# Editing a nanobody against a Xanthomonadales cysteine methyltransferase

The target is a cysteine methyltransferase from Xanthomonadales, or possibly one domain of it: MKDMKSPLDFAHPGICRVIQSIPRGRVASYGEIAARAGLPRRARLVGRVLREADASLALPWHRVVRADGCLAFAPGSVAFIEQRRRLSREGIEMTGRRVDLRRFGWQHDLDAELWAPTDA

The starting binder is a nanobody (VHH): EVQLVESGGGLVQPGGSLTLSCAASGFTFSSYNMAWYRQAPGKKRELVAGIFYDGGTYYMDSVKGRFTISRDNAKNSVYLQMNSLRAEDTAVYYCAAQNFRNPFSPPYWGQGTLVTVSS

Structure prediction before any mutation:
């Protein structure tokens, strides 16, 4: 019963907040999420947070892709098919297993972030 | 404790039919994507058919039109109706459950049920 609160019980709030902030219809890479959380070069930590996050947080994991736009899951897996399905419902197009980050990547626009409508 | 218990496997002649069942317990069944995988001797386990938490389905090409996956959330069960069976369908069939809210978690697996299609 000792150590019921491990480091994993304390979700990384900065990384979780960045992931939750990815707009509907957009994707972000592991590295971009880390950078926005103030942890440049800690992309592997983002992957750990996704693996270990409490399911109750309902993180929009489907909006997270590799730096080259590829999904992390093997093609033909249930997870790959589910992610593709969720992205499609948000209007995000894929070519094979890849999302075009120039078209669908999360924008770094401070003015847009300040004045953007709050939407899903 | 999570359990997935497959049943309905057996020996069947080519062209025959078989219904596999998977009874689930220990998790909120309606929140999981369910799937059937199969593994033939000397081959990798492969996804056969899946049914999402919201009822959408998908199938590998070689079984489309012959196999039908379904779920009954009231009975916490998923089924695979297999028709027009062929020798190449011989395999151990596994039920799998995947949390749609966190696909990075390992899926739950059943023990498997053997299907033999013998000419």

Residues are numbered sequentially along each chain, without an antibody numbering scheme. All structures and outcomes here are computed, and none is measured in a laboratory.

The site is largely helical. On one side, target Val78, Ile81, Glu82, Arg85 and Arg89 meet mainly the binder's CDR2 loop and framework. On the other, target Leu50, Arg51, Trp61 and Phe73 offer a mostly nonpolar surface to the CDR3 loop. Each candidate is made from the best design so far and compared with it, and its edits are carried forward only if it comes out ahead.

1. The predicted effect of F104N is negative. Binder Phe104, in CDR3, rests against target Leu50, Arg51, Trp61 and Phe73, whereas the asparagine variant has no reliable placement on the target. A small polar amide is probably a poor substitute for a ring among these neighbors.

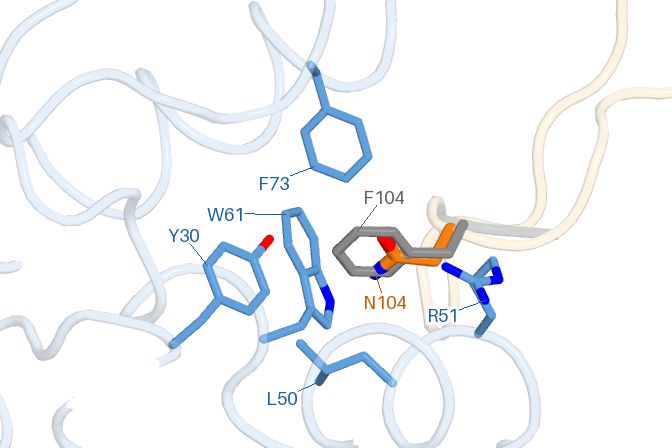
F104N is shown with target Tyr30, Leu50, Arg51, Trp61 and Phe73, with the old side chain in gray, the new one in orange and target residues in blue. Here and below, any dashes link polar atoms that lie close in one sampled model; the discussion ignores those that don't recur across predictions.

2. With F52Y, predicted affinity falls sharply. Binder Phe52, in CDR2, lies against target Ile81, Glu82 and Arg85, and with tyrosine the arrangement of the complex becomes uncertain. The only addition is a hydroxyl, which may lack room or a hydrogen-bond partner against this helix.

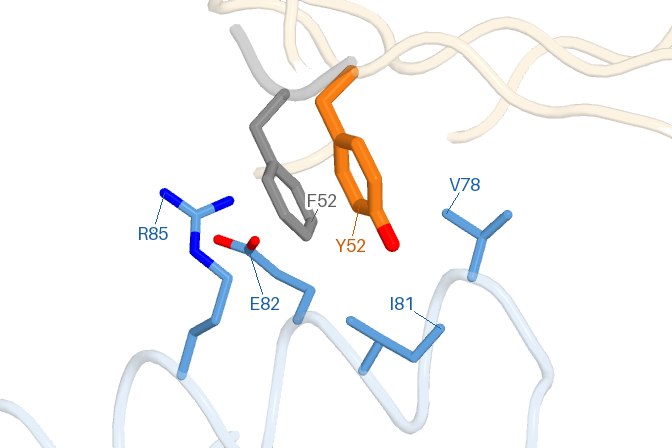
F52Y is shown beside target Val78, Ile81, Glu82 and Arg85.

3. Q98G is disfavored by the calculation. Binder Gln98, in CDR3, touches target Val78, and the glycine variant does not dock convincingly. Removing the side chain may both cost that contact and loosen the loop.

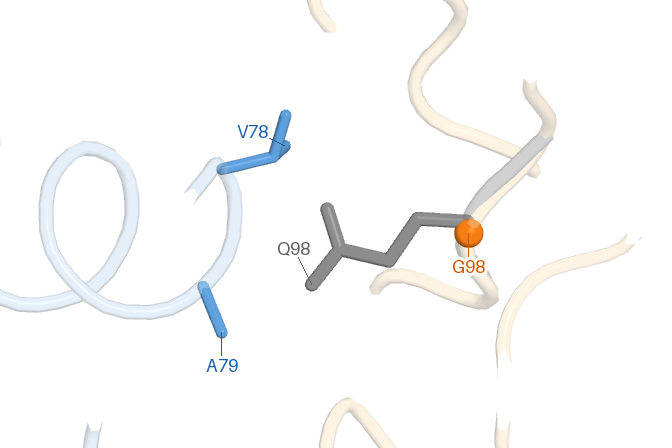
Q98G appears with target Val78 and Ala79.

4. The candidate F52S/Y53F comes out far behind in the prediction. Serine removes the binder ring that covers target Ile81, Glu82 and Arg85, while neighboring binder Tyr53 only grazes the target to begin with. No dependable complex emerges. Lost packing at position 52 is a plausible cause, but the two edits cannot be separated.

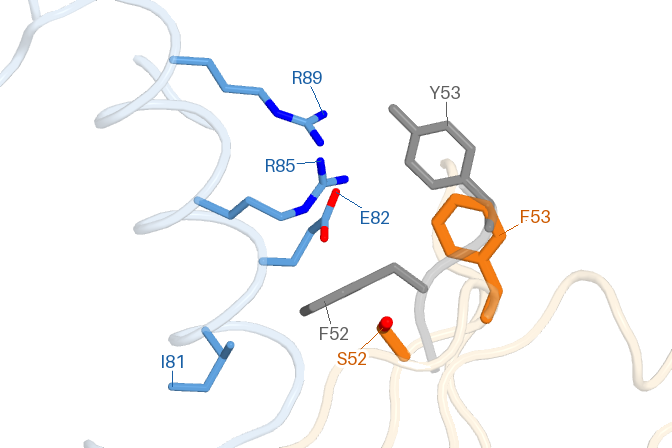
F52S/Y53F is shown near target Ile81, Glu82, Arg85 and Arg89.

5. F52D makes the modelled interaction weaker. Aspartate might seem a good partner for target Arg85, but it gives up the ring's packing against target Ile81 and brings a negative charge toward target Glu82. Either could matter, although the variant's geometry is too uncertain to tell.

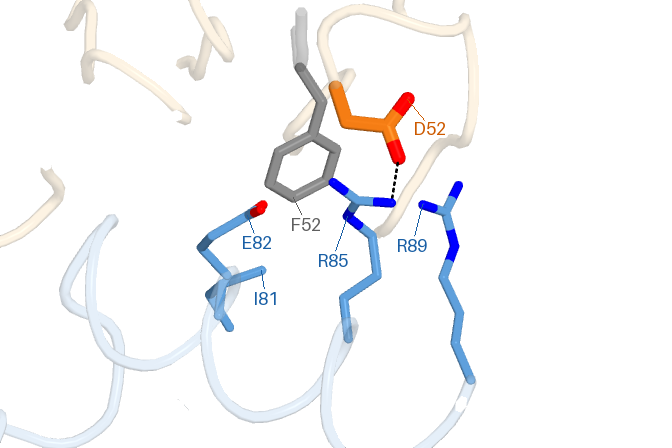
F52D appears beside target Ile81, Glu82, Arg85 and Arg89.

6. Predicted affinity falls with R101F. Binder Arg101, in CDR3, makes only glancing contact with target Ala55, Ala58, Trp61 and Arg86, yet phenylalanine leaves the binder without a clear placement. These light contacts do not explain the loss.

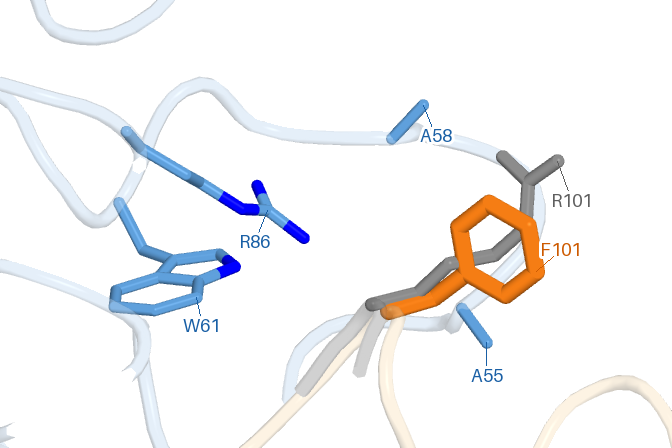
R101F is drawn with target Ala55, Ala58, Trp61 and Arg86.

7. Y58R has a negative predicted effect. Binder Tyr58, in CDR2, leans on target Ile81, and no trustworthy arrangement is found with arginine. A flexible, charged side chain probably covers this nonpolar residue less well than a ring does.

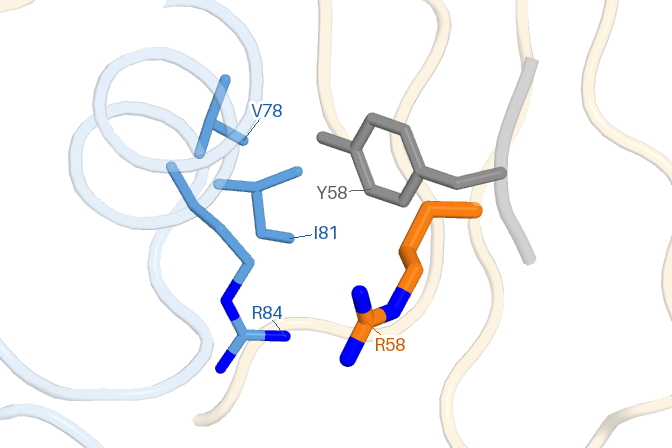
Y58R is shown with target Val78, Ile81 and Arg84.

8. The calculation disfavors F52T, and the variant's position on the target is unresolved. Threonine is short and branches near the backbone, so it probably cannot span target Ile81, Glu82 and Arg85 as binder Phe52 does.

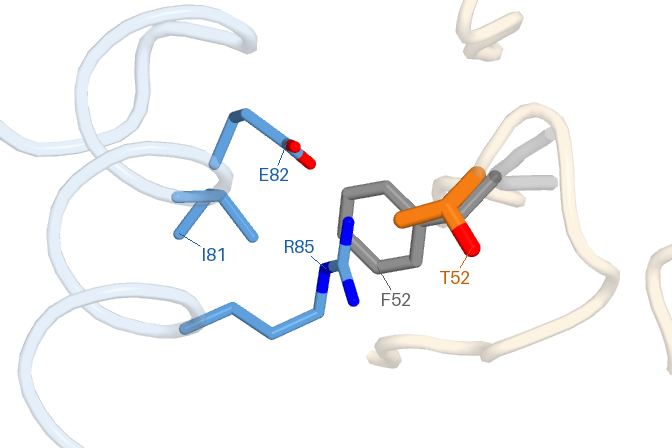
F52T appears with target Ile81, Glu82 and Arg85.

9. Y53D leaves predicted affinity about unchanged and is not carried forward. Binder Tyr53 brushes target Glu82, Arg85 and Arg89, while aspartate makes no lasting contact despite the nearby positive charges. Elsewhere, binder Asn102 gains hydrogen bonds to the backbone of target Leu50 and Ala53, without net benefit. The ring at position 53 appears to contribute little.

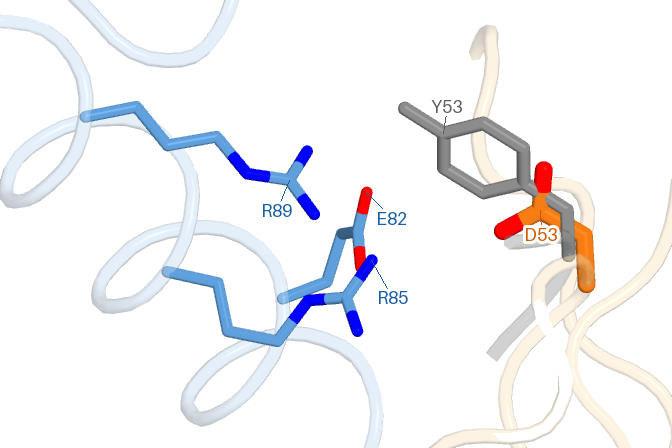
Y53D is shown near target Glu82, Arg85 and Arg89.

10. D54S/S105H comes out behind in the prediction. Binder Asp54, in CDR2, forms salt bridges with target Arg85 and Arg89, whereas binder Ser105, in CDR3, scarcely reaches target Arg51. The variant has no well-defined docking. Losing the charge pairing is a likely reason, though the histidine may also contribute.

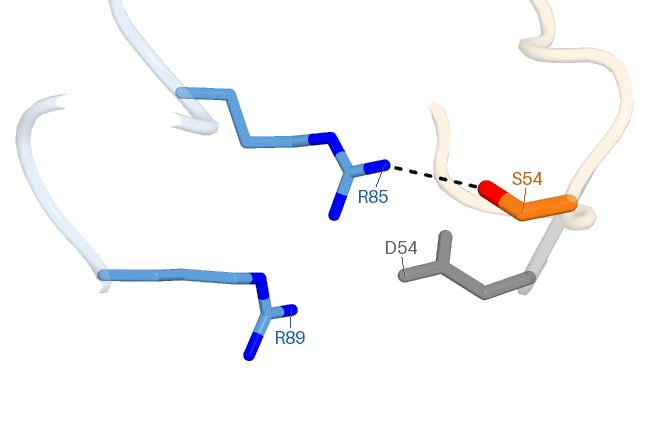
The D54S edit is drawn with target Arg85 and Arg89.

11. With F104G, the modelled interaction gets weaker. Glycine has no side chain to lay against target Leu50, Arg51, Trp61 and Phe73, and the complex is no longer reliably placed. Both lost packing and a more flexible CDR3 could be responsible.

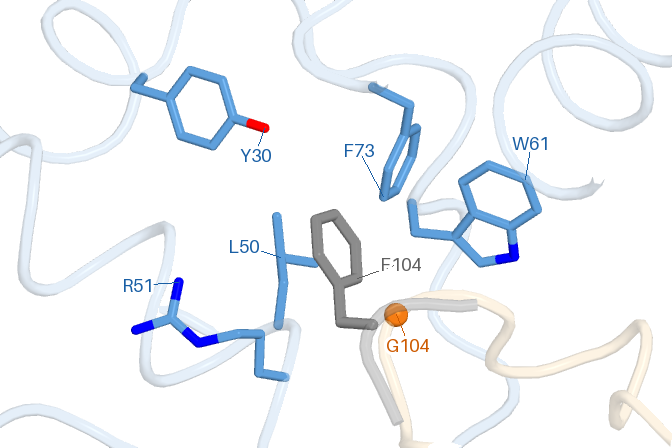
F104G appears with target Tyr30, Leu50, Arg51, Trp61 and Phe73.

12. F104M is strongly disfavored by the calculation and yields no convincing complex. Methionine is nonpolar, so the surface around target Leu50 and Phe73 seems to call for a flat aromatic ring as well as hydrophobicity. The contacts do not explain why methionine fares worse than glycine or asparagine.

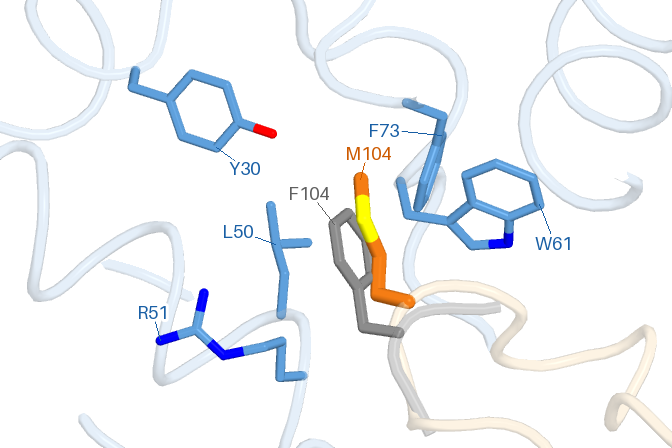
F104M is shown among target Tyr30, Leu50, Arg51, Trp61 and Phe73.

13. With F100H/F104Y, predicted affinity rises, and this candidate replaces the starting design as the best design so far. In CDR3, binder His100 keeps the backbone hydrogen bonds that Phe100 makes to target Trp61 and Arg86. Binder Tyr104 still lies against target Leu50, Arg51 and Phe73, and it trades packing on target Trp61 for packing and a hydrogen bond with target Tyr30. A retained ring with a partnered hydroxyl is chemically attractive, but neither edit is tested alone, so the gain belongs to the pair.

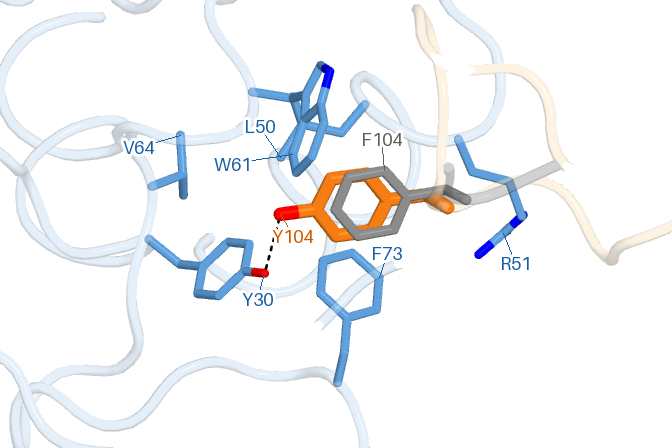
The F104Y edit is shown with target Tyr30, Leu50, Arg51, Trp61, Val64 and Phe73.

14. The predicted effect of F52L is negative. Leucine keeps contact with target Glu82 and Arg85 but loses target Ile81. In the binder framework, Leu47 gains contact with target Val78 as Tyr37 loses it. The smaller side chain appears unable to cover the same stretch of helix as phenylalanine.

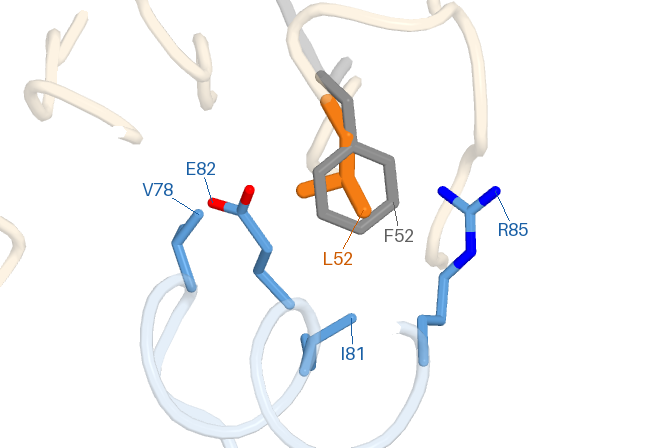
F52L appears beside target Val78, Ile81, Glu82 and Arg85.

15. D54Y/Y104D makes the modelled interaction much weaker, with no credible placement of the binder. One edit removes the charge that pairs with target Arg85 and Arg89, and the other removes the tyrosine that meets target Tyr30, Leu50, Arg51 and Phe73. Both sides of the interface probably suffer, in unknown proportions.

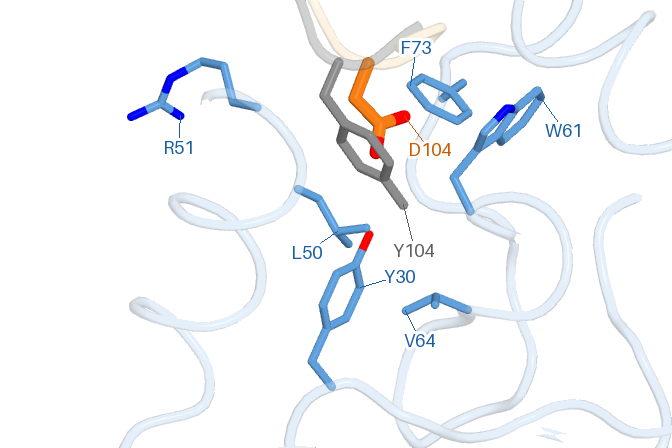
The Y104D edit, with the variant laid onto the earlier design's pose, is shown with target Tyr30, Leu50, Arg51, Trp61, Val64 and Phe73.

16. N102R comes out ahead in the prediction and joins F100H/F104Y in the best design so far. Binder Asn102, in CDR3, hydrogen-bonds to the backbone of target Leu50 and Arg51. Arginine bonds instead to the backbone of target Arg51 and Ala53 and rests on target Ala55. Binder Arg101 also gains packing against target Ala58, while binder Pro103 loses target Ala79. Arginine's reach and several hydrogen-bond donors probably suit the backbone carbonyls along this stretch.

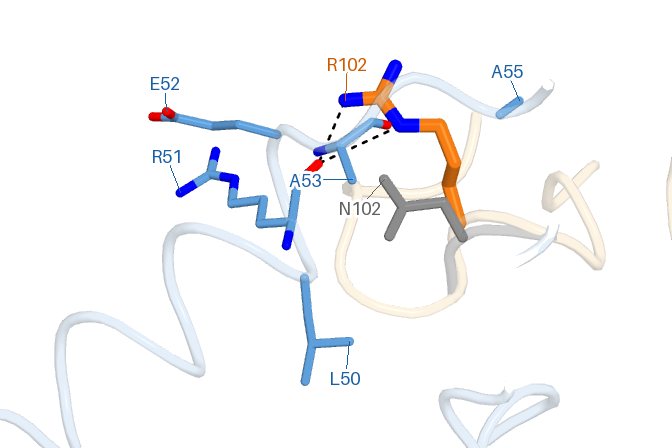
N102R is drawn with target Leu50, Arg51, Glu52, Ala53 and Ala55.

17. S105D is favored by the calculation and is carried forward. Like serine, aspartate only skims target Arg51, and the new contact arises elsewhere, a hydrogen bond from binder Tyr37 to the backbone of target Gly76. Longer-range attraction to target Arg51 may help, but no salt bridge appears, and the local contacts leave the gain unexplained.

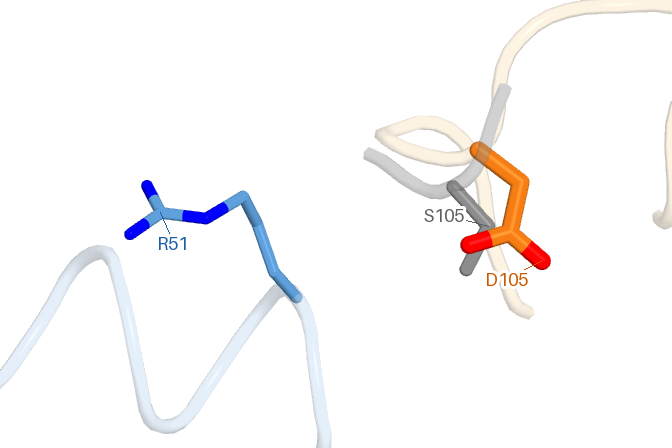
S105D is shown beside target Arg51.

18. With P103W, predicted affinity falls steeply. Binder Pro103, in CDR3, nestles against target Trp61 and Phe73, and the tryptophan variant finds no settled position. The large indole may not fit, and removing proline may release a loop shape that positions the neighboring residues.

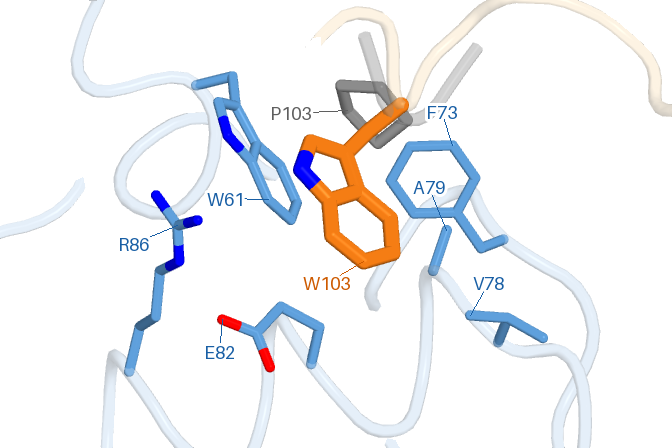
P103W appears with target Trp61, Phe73, Val78, Ala79, Glu82 and Arg86.

19. F52Y/D105L has a strongly negative predicted effect. Binder Tyr52 touches target Glu82 and Arg85 but loses target Ile81, while binder Leu105, like the aspartate it replaces, hardly meets target Arg51. Hydrogen bonds from binder Tyr37 and Gln98 to the backbone of target Gly76 and Ala79, respectively, also disappear. F52Y alone is strongly disfavored in candidate 2, so it may account for much of this loss, but the share of D105L is unknown.

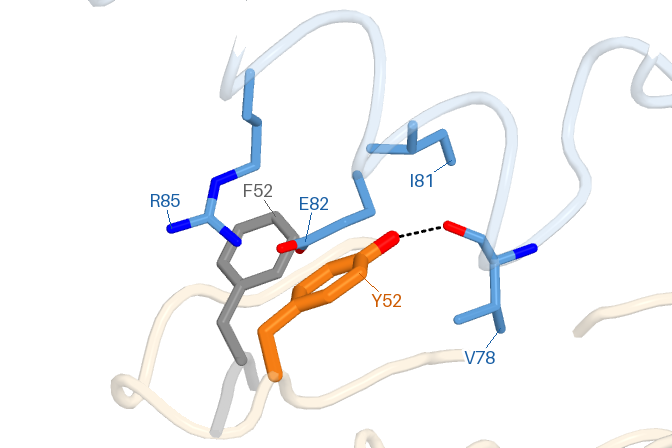
The F52Y edit is drawn with target Val78, Ile81, Glu82 and Arg85.

The best design overall is candidate 17, which carries F100H/N102R/F104Y/S105D, all in CDR3. It comes out far ahead of the starting design in the prediction, and its interface is modelled with confidence.

Its sequence is: EVQLVESGGGLVQPGGSLTLSCAASGFTFSSYNMAWYRQAPGKKRELVAGIFYDGGTYYMDSVKGRFTISRDNAKNSVYLQMNSLRAEDTAVYYCAAQNHRRPYDPPYWGQGTLVTVSS

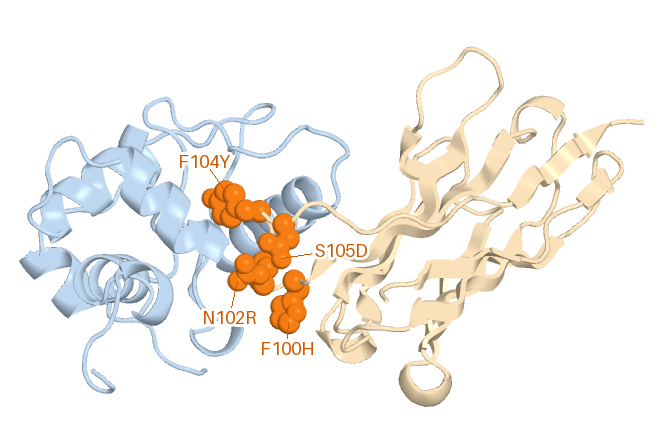
The whole final complex is shown with the target in pale blue, the binder in pale orange and the side chains that differ from the start as orange spheres.

Along the target helix bearing Ile81, Glu82 and Arg85, the predictions favor keeping phenylalanine at binder position 52, where every replacement tried comes out behind. They also favor an aromatic residue at binder position 58 against target Ile81 and, on the evidence of paired edits, an acidic one at 54 for target Arg85 and Arg89. In the final model, binder Asn33, Tyr37 and Gln98 support this side through hydrogen bonds to target Glu82 and the backbone of target Gly76 and Ala79, respectively, while binder Leu47 adds packing against target Ile81.

In the binder's CDR3, the predictions favor compact Pro103 against target Trp61 and Phe73, followed by an aromatic ring at 104. The preferred form is Tyr104, which hydrogen-bonds to target Tyr30, together with His100. A long hydrogen-bond donor, binder Arg102, suits the target backbone at Arg51 and Ala53, and aspartate is favored at binder position 105 despite little direct contact.

The calculations argue against a hydroxyl or a smaller side chain at binder position 52, nonaromatic residues at 104, tryptophan at 103, glycine at 98, arginine at 58 and phenylalanine at 101. Overall, they favor preserving the closely fitted rings and the salt bridges while adding polar groups around them in CDR3.